The target is the bacterial large ribosomal subunit protein bL17.

Target sequence: MRHQKVGRKFGREKGQRRAFFKSLAAALVMHGKIKTTLPRAKSLRPYVERLVTYAKIGDKSLALRRVGAVLPKVASKKLVSVIAPKYEERKGGYTRVIKLGRRTGDAAHMAYIEFV

Starting nanobody, numbered sequentially along the chain: QVQLVETGGGLVQPGGSLRLSCTASGFTYKNYLDNWVRQAPGKGLEWLSSIFSHFGSTLYADSVKGRFTISRDNAKNTLYLQMNSLQPDDTAVYFCAKAAVDPHYELKEYWGQGTQVTVSS

The predicted pose of the binder on its target:
Amino acid sequence: MRHQKVGRKFGREKGQRRAFFKSLAAALVMHGKIKTTLPRAKSLRPYVERLVTYAKIGDKSLALRRVGAVLPKVASKKLVSVIAPKYEERKGGYTRVIKLGRRTGDAAHMAYIEFV
Amino acid sequence: QVQLVETGGGLVQPGGSLRLSCTASGFTYKNYLDNWVRQAPGKGLEWLSSIFSHFGSTLYADSVKGRFTISRDNAKNTLYLQMNSLQPDDTAVYFCAKAAVDPHYELKEYWGQGTQVTVSS
Repeated sequence: MRHQKVGRKFGREKGQRRAFFKSLAAALVMHGKIKTTLPRAKSLRPYVERLVTYAKIGDKSLALRRVGAVLPKVASKKLVSVIAPKYEERKGGYTRVIKLGRRTGDAAHMAYIEFV
Repeated sequence: QVQLVETGGGLVQPGGSLRLSCTASGFTYKNYLDNWVRQAPGKGLEWLSSIFSHFGSTLYADSVKGRFTISRDNAKNTLYLQMNSLQPDDTAVYFCAKAAVDPHYELKEYWGQGTQVTVSS
């Protein structure tokens, strides 16, 4: 039964892009900025901003446990110890998506996603 | 040109073990995330495990935690997946995949062609 295939048109590519979703999040955390397709950047934004919110929890041990469920240890430590403290006084909006033009090869709509 | 080649698949009995290898050539990034992903017959892709290239941090899907171990040999530029306590439901094509960010911040993704693992009596 494949009733859900059409309803998941975001990304449209089969599970390769979804299998990499954790890799995308880890890459953004480790590099601070990545360039990828616009749909991937838009989908990644709410996911990573939720992780920043978890990482802002005052109990560092709990914060590491929550983000460590979905990020490798090194990325989790960076998010909790380096990235999240920069947003202590900010209430959301920790990332921005900057639209770029189409990529020449496949005309994909491209974007940066980066921490503010 | 980057190439990833998986080896080590085959037929194994339930409860058995296999060790998959993924050897990379032409891949020059220093900081990257290695992944194992599988596709069972008639199913979509399922992410299994990841390891960062530098620090050895690992992450596992609940479905394989405790049975599968991801590791790397940097000298051989080879990624491994040790699979223990294999069950028929583990029958799938197993892919290695690498994600890296280039100097212009573009995410690059590379996939191998896969190796078949069949678990049956």

Every structure and binding outcome described here comes from computational prediction, and none has been measured.

Step 1 makes the swap Asn35Phe in the binder's CDR1, where the asparagine rests against target Phe20 and hydrogen-bonds to target Ser23. The variant comes out behind the starting design in the prediction. Phenylalanine still meets Phe20 but cannot make the hydrogen bond, and CDR2 loses contacts with target Met30, Lys73 and Val74. The site seems to suit a small polar side chain, and the starting design remains the parent.

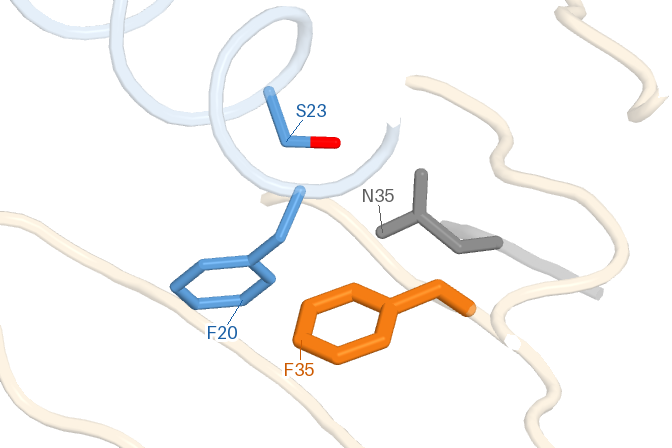
Asn35Phe beside target Phe20 and Ser23, with the old side chain gray, the new one orange and target residues blue. Here and below, any dashes link polar atoms that lie close in one sampled model; a bond that most other predictions lack is treated as absent in the text.

Step 2 is Glu109Val in CDR3. The glutamate lies against target Phe20 and forms a salt bridge with target Arg40. This is a far poorer predicted binder than the parent, and the swap is dropped. No reliable binding arrangement emerges, so valine's contacts cannot be read, but losing the charge that pairs with Arg40 is a plausible cause.

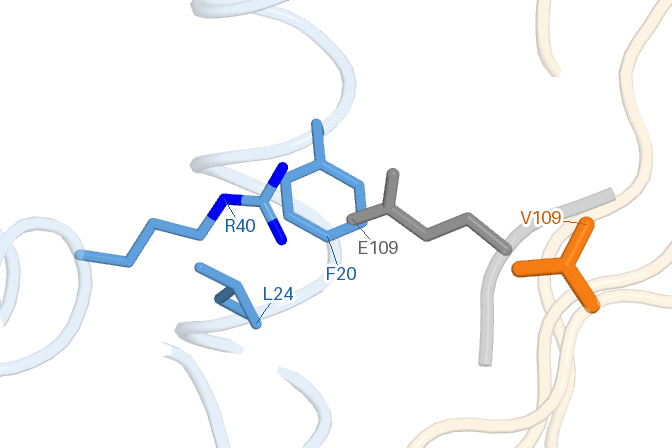
Glu109Val with target Phe20, Leu24 and Arg40.

Step 3, Phe55Asp, replaces a CDR2 ring that leans on target Val74. It comes out ahead in the prediction and becomes the parent. Aspartate keeps the Val74 contact and hydrogen-bonds to that residue's backbone, while binder Ser57 gives up its own bond there. Binder His54 now reaches Val74 too, and binder Leu45 leaves target Gly15. An accessible stretch of backbone is probably better served by a hydrogen-bond acceptor than by a nonpolar ring.

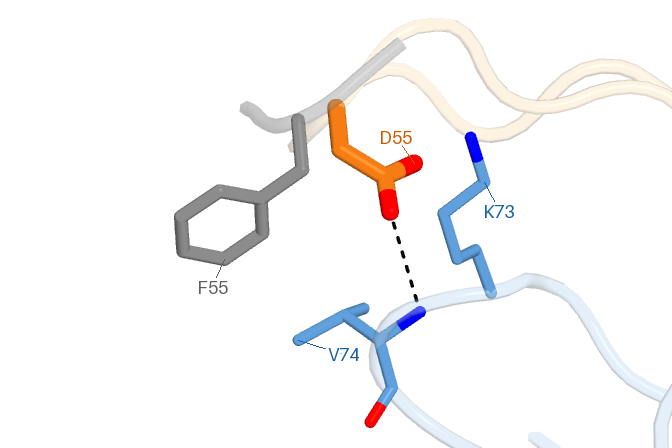
Phe55Asp with target Lys73 and Val74.

Step 4 tries Glu109Trp. In the current parent, this CDR3 glutamate touches target Phe20 and pairs with both Arg12 and Arg40 of the target. The result is a poorer predicted binder, so glutamate stays. Tryptophan lies against target Phe20 and Ser23, but the salt bridges are gone. As with valine, nonpolar contact apparently cannot replace a negative charge beside these arginines.

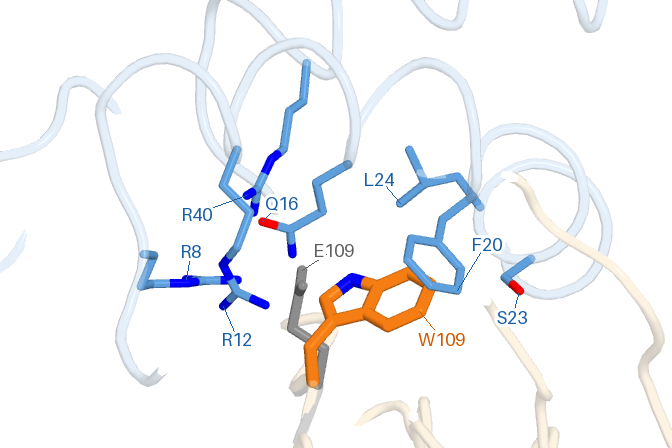
Glu109Trp among target residues including Arg12, Phe20, Ser23 and Arg40.

Step 5 is His104Phe, at a CDR3 position that only grazes target Lys35 and Tyr112. The prediction puts it about level with the parent, which is retained. Phenylalanine makes the same marginal contacts, suggesting that this side chain sits too far from the target for its chemistry to matter much.

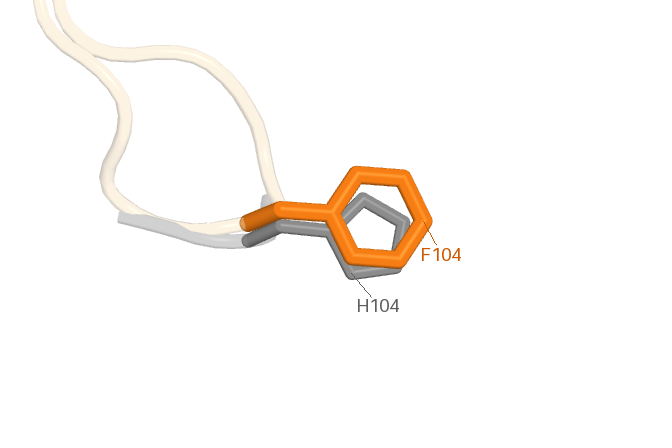
His104Phe, with no target residue near enough to be drawn.

In step 6, Val101Pro alters a CDR3 residue that sits against target His31. The variant falls far behind in the prediction and is set aside. The nanobody can no longer be placed on the target with confidence. Proline restricts the backbone and removes an amide hydrogen, so it may distort the loop as well as take away valine's contact.

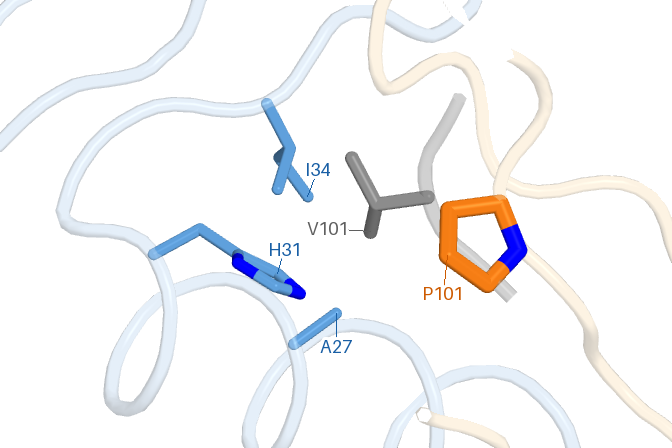
Val101Pro with target Ala27, His31 and Ile34.

Step 7, Val101Ser, puts a small polar group in place of the same valine beside target His31. It is a much poorer predicted binder, and valine is kept. Serine holds no consistent contact and the nanobody shifts: binder Glu106 and Leu107 reach target Met110 and Ala27, while CDR2 loses contacts with target Val70 and Val74. Taken with the proline result, this suggests that valine's branched, nonpolar side chain helps seat CDR3.

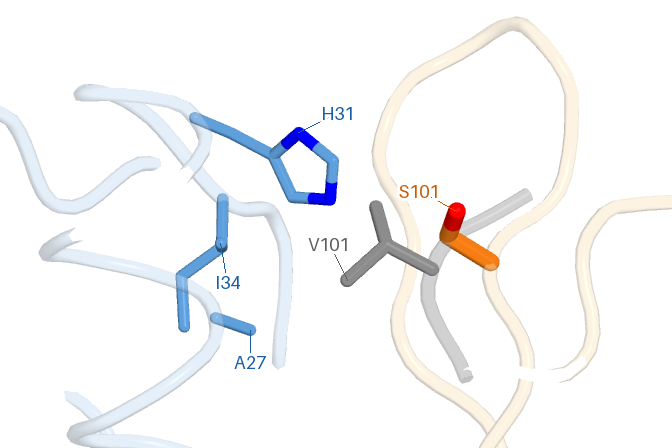
Val101Ser with target Ala27, His31 and Ile34.

Step 8 combines Phe52Pro/Glu106Arg. In CDR2, Phe52 covers target Pro72 and Val74; in CDR3, Glu106 touches target Lys35 and forms a salt bridge with target Arg103. The pair comes out far behind in the prediction and is discarded. Proline retains only the Pro72 contact, arginine only the Lys35 contact, and binder His54 leaves Val74. Either the missing ring or a positive charge facing basic residues could be responsible, and this step cannot separate them.

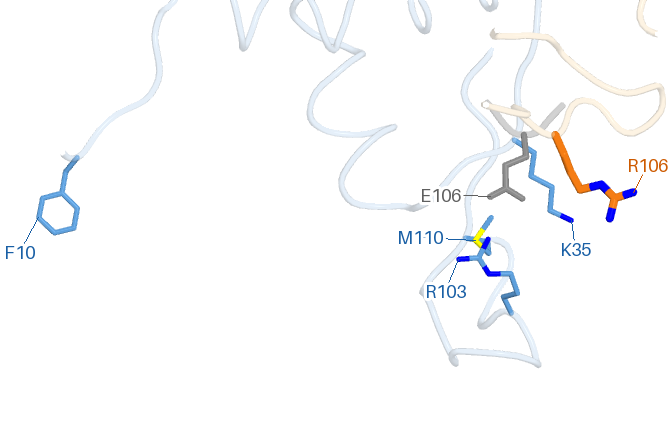
Glu106Arg with target Phe10, Lys35, Arg103 and Met110.

Step 9 is Asp55Tyr/Glu106Arg, replacing the CDR2 aspartate bonded to the backbone of target Val74 and the CDR3 glutamate paired with target Arg103. This variant is a far poorer predicted binder, and the parent stands. There is no dependable model of the complex to inspect. Removing acidic groups and adding a basic one probably suits this positively charged surface badly, though neither swap is tested alone.

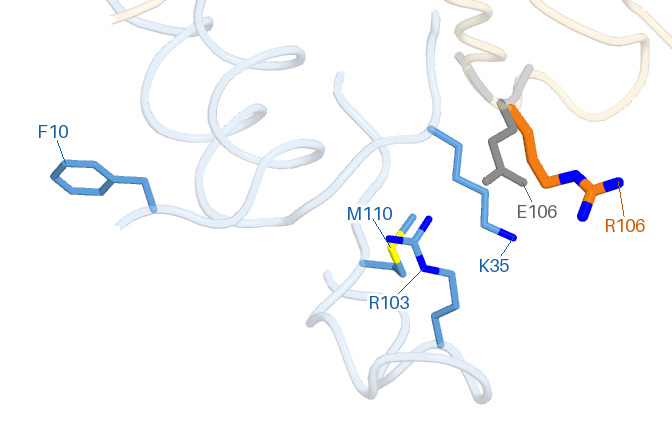
Glu106Arg shown against target Phe10, Lys35, Arg103 and Met110.

Step 10 makes Tyr105Glu in CDR3. The tyrosine rests on target Lys33, and its backbone hydrogen-bonds to the backbone of target Lys35. Predicted binding is essentially unchanged, and the swap is not carried forward. Glutamate loses the Lys33 contact but preserves the backbone bond, while binder Glu106 picks up target Met110. The position seems to contribute mainly through its main chain.

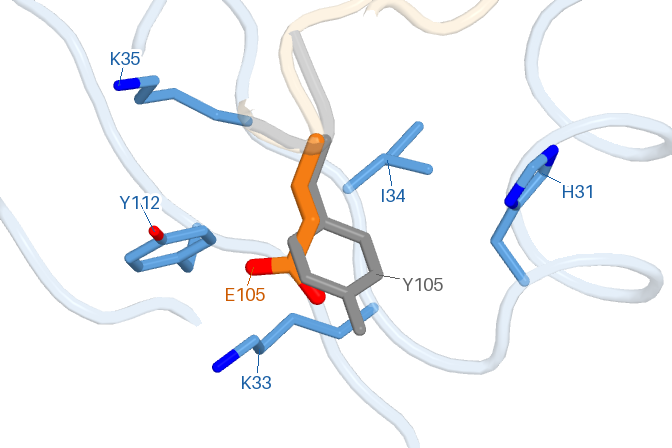
Tyr105Glu with target His31, Lys33, Ile34, Lys35 and Tyr112.

Step 11 pairs Ala99Val/Glu106Pro, both in CDR3. Ala99 just brushes target Ser23, while Glu106 engages target Lys35 and Arg103. The prediction places the variant far behind the parent, so both swaps are dropped. No trustworthy placement is found. Proline removes the salt-bridging charge and may bend the segment whose backbone pairs with Lys35, but a contribution from valine cannot be excluded.

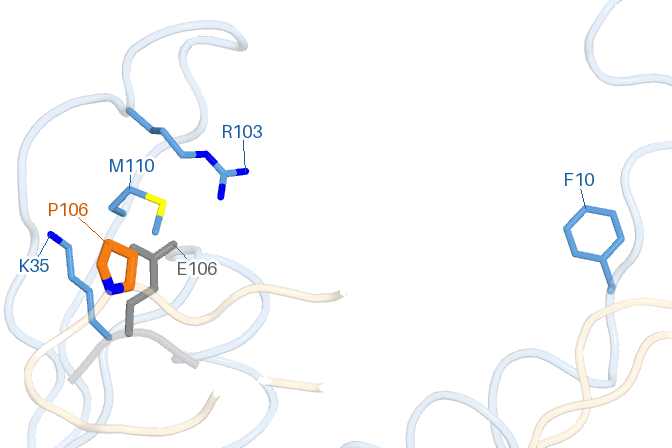
Glu106Pro with target Phe10, Lys35, Arg103 and Met110.

Step 12 is Leu59Tyr in CDR2, where leucine nestles against target Val70 and Leu71. It gives a poorer predicted binder, and leucine remains. Tyrosine touches target Leu71 and Pro72 and hydrogen-bonds to the Leu71 backbone, but no longer meets Val70. The added bond evidently does not compensate, perhaps because leucine's shape fits the Val70 patch better than a long, flat ring.

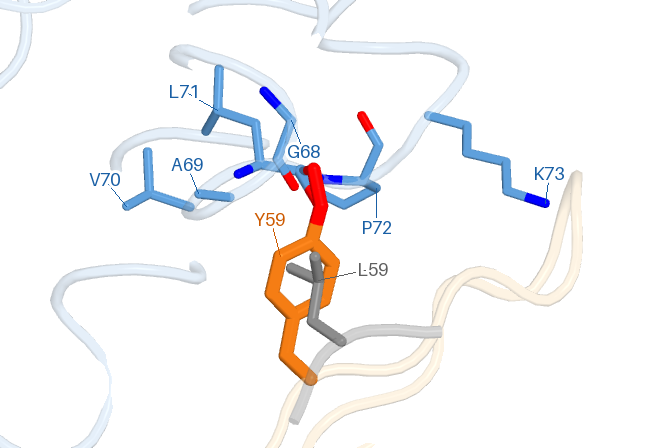
Leu59Tyr beside the target stretch from Gly68 to Lys73.

Step 13, Tyr105Met, returns to the CDR3 tyrosine that touches target Lys33 and pairs with the backbone of target Lys35. It comes out roughly even in the prediction, leaving the parent in place. Methionine contacts target His31 instead of Lys33, and binder Glu106 again reaches target Met110. The backbone bond survives, as it does with glutamate, which likely explains why such different side chains are tolerated.

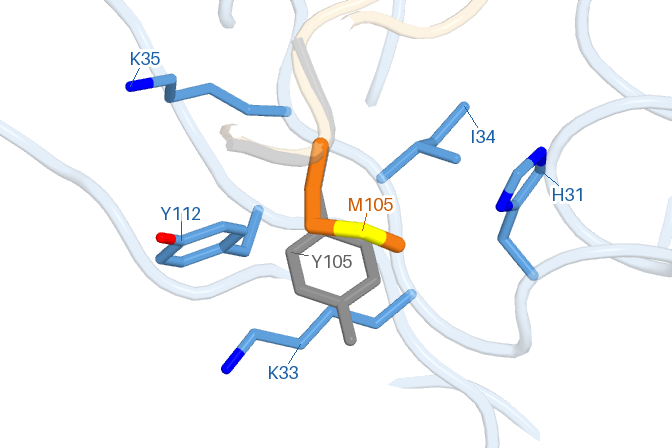
Tyr105Met with target His31, Lys33, Ile34, Lys35 and Tyr112.

Step 14 makes Ser57Gly/Leu59Phe in CDR2. Ser57 touches target Lys73 and hydrogen-bonds to its backbone, and Leu59 meets target Val70 and Leu71. The pair comes out behind in the prediction and is not kept. Glycine has no stable contact, while phenylalanine trades Val70 for target Pro72, much as tyrosine does. The lost hydrogen bond, the altered packing or both may account for the decline.

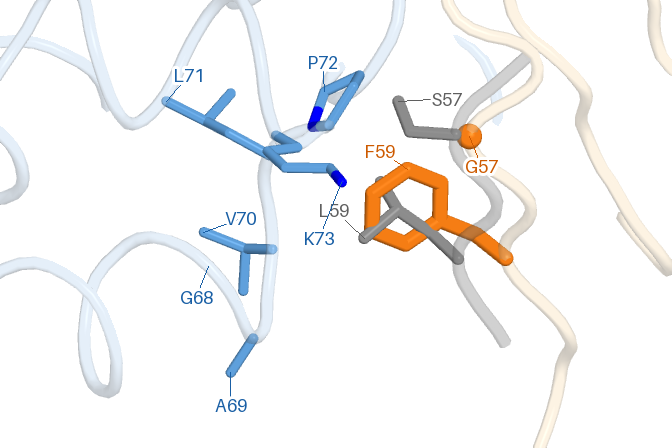
Ser57Gly/Leu59Phe beside target residues Gly68 to Lys73.

Step 15 is Ala99Leu, enlarging the CDR3 alanine that scarcely reaches target Ser23. The variant is a better predicted binder and takes over as parent. Leucine sits against target Phe20 and Ser23; nearby, binder Val101 gains target Ile34 and binder Leu107 gains target Thr36. The longer nonpolar side chain probably fills space that alanine leaves open against the helix, and may help the rest of the loop settle.

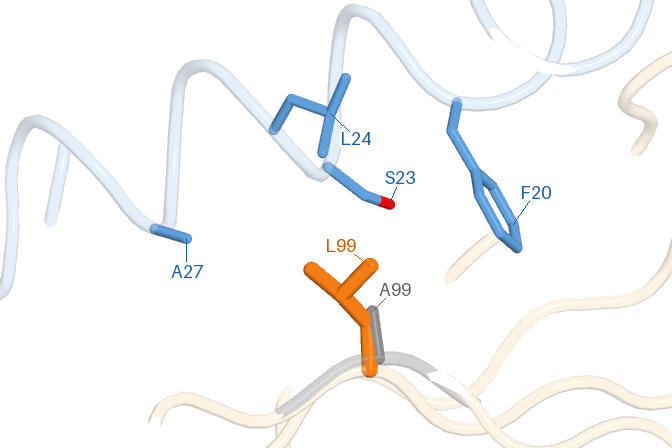
Ala99Leu with target Phe20, Ser23, Leu24 and Ala27.

Step 16 combines Asn35Phe/Ser57Ile. Asn35 in CDR1 touches target Phe20 and bonds to target Ser23, while Ser57 in CDR2 touches target Pro72 and bonds to the backbone of target Lys73. This variant lands far behind in the prediction, and the parent is unchanged. The complex is too uncertain to assign contacts. Both swaps replace small hydrogen-bonding groups with nonpolar bulk; Asn35Phe is unfavorable alone in step 1, but isoleucine's share is unknown.

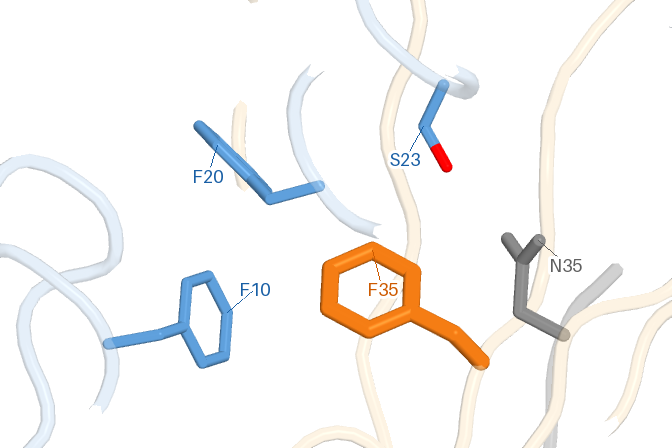
Asn35Phe with target Phe10, Phe20 and Ser23.

Step 17 is His54Gly/His104Asp. His54 in CDR2 leans on target Val74, and His104 in CDR3 only skims target Tyr112. The variant is neither a better nor a poorer predicted binder, so it is not adopted. Glycine gives up the Val74 contact, and aspartate stays at the fringe of target Lys35 and Tyr112. Neither histidine appears essential, unless opposing effects cancel.

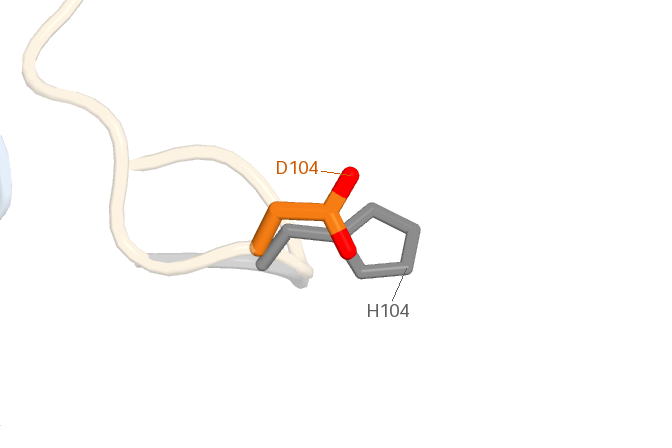
His104Asp, with no target residue close enough to appear.

Step 18 makes Leu33Ile/His54Ile, changing the CDR1 leucine against target Ser23 and the CDR2 histidine against target Val74. The pair comes out ahead in the prediction and is carried forward as the parent. Ile33 keeps the Ser23 contact, and Ile54 lightly brushes target Met30 and Val74. Binder Asp55 adds a bond to the backbone of target Lys73, and binder Leu59 and Tyr105 reach target Lys22 and His31. Meanwhile, binder Leu99 and Trp111 lose target Ser23 and Gln16. A subtle resettling may underlie the gain, but the isoleucines' own contacts do not explain it, and neither can be credited alone.

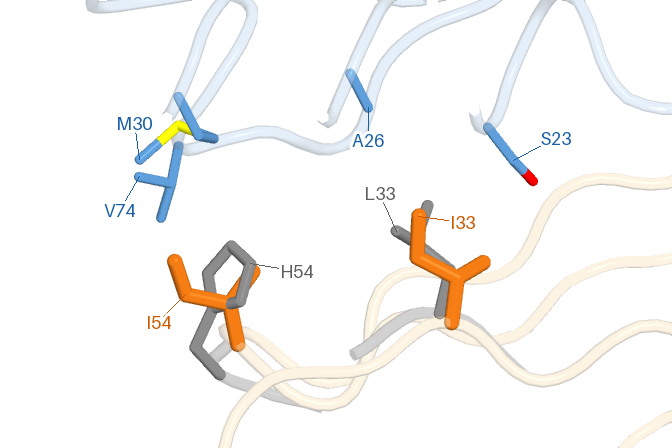
Leu33Ile/His54Ile with target Ser23, Ala26, Met30 and Val74.

Step 19 is Ser57Arg/Leu59Ser in CDR2. Ser57 meets target Pro72 and bonds to the backbone of target Lys73, while Leu59 lies against target Lys22 and Val70. The result is a far poorer predicted binder and is rejected. Arginine touches target Leu71 and bonds to the backbone of target Gly68 and Ala69, and the new serine hardly reaches Lys22. The nanobody moves, gaining some contacts but losing the hydrogen bonds from binder Asn35 to target Ser23 and from binder Asp55 to target Val74. Together, the swaps seem to pull the interface out of register.

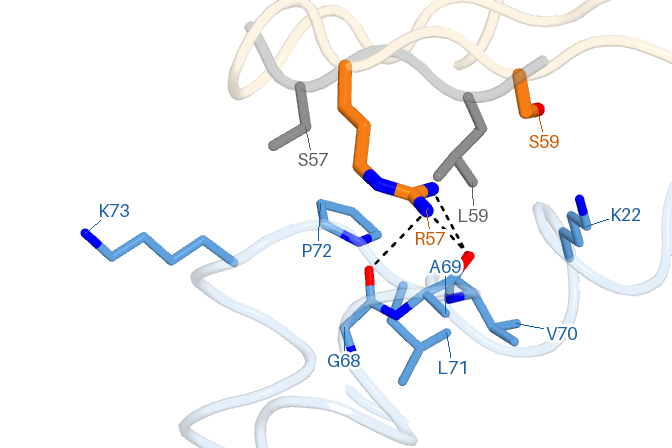
Ser57Arg/Leu59Ser with target Lys22 and the stretch from Gly68 to Lys73.

The highest-ranked design in the series is the parent from step 18. It carries Leu33Ile/His54Ile/Phe55Asp/Ala99Leu, has a confidently modelled interface, and is a far better predicted binder than the starting nanobody.

Final sequence: QVQLVETGGGLVQPGGSLRLSCTASGFTYKNYIDNWVRQAPGKGLEWLSSIFSIDGSTLYADSVKGRFTISRDNAKNTLYLQMNSLQPDDTAVYFCAKLAVDPHYELKEYWGQGTQVTVSS

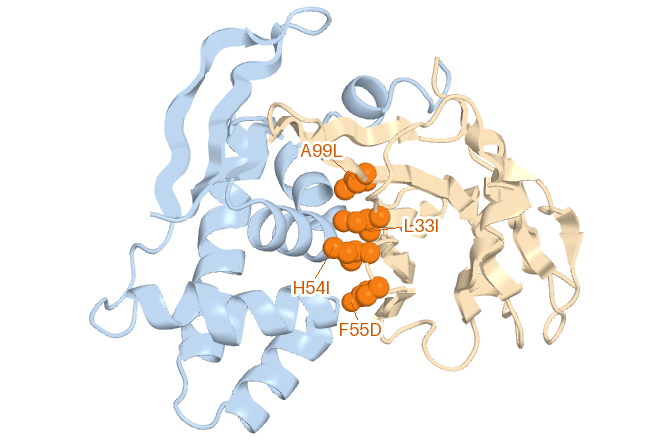
The whole final complex, with the target pale blue, the binder pale orange and side chains that differ from the start as orange spheres.

The predictions favor a binder that covers the target helix around Phe20 with mostly nonpolar side chains. Binder Val37, Ala97, Leu99 and Trp111 gather there, with Trp47 alongside, and leucine is preferred to alanine at position 99. Within that patch, a small polar Asn35 supplies the hydrogen bond to target Ser23. In CDR3, the predictions favor a branched, nonpolar Val101 against target His31 and Ile34, backbone pairing from positions 105 and 107 to target Lys35, and acidic side chains facing the target's arginines. The evidence is direct for binder Glu109 near target Arg40, and less so for binder Glu106 near target Arg103, which changes only in combinations.

In CDR2, the favored pattern is short hydrogen-bonding side chains, Asp55 and probably Ser57, along the backbone of target Lys73 and Val74, with binder Leu59 on target Val70 and binder Phe52 on target Pro72. Isoleucines at binder positions 33 and 54 are favored as a pair, while positions 104 and 105 tolerate varied chemistry. The predictions argue against aromatic rings at 35 or 59, serine or proline at 101, and nonpolar replacements at 109. On the evidence of combined swaps only, they also discourage proline at 52 or 106, a positive charge at 106, and bulky residues at 57.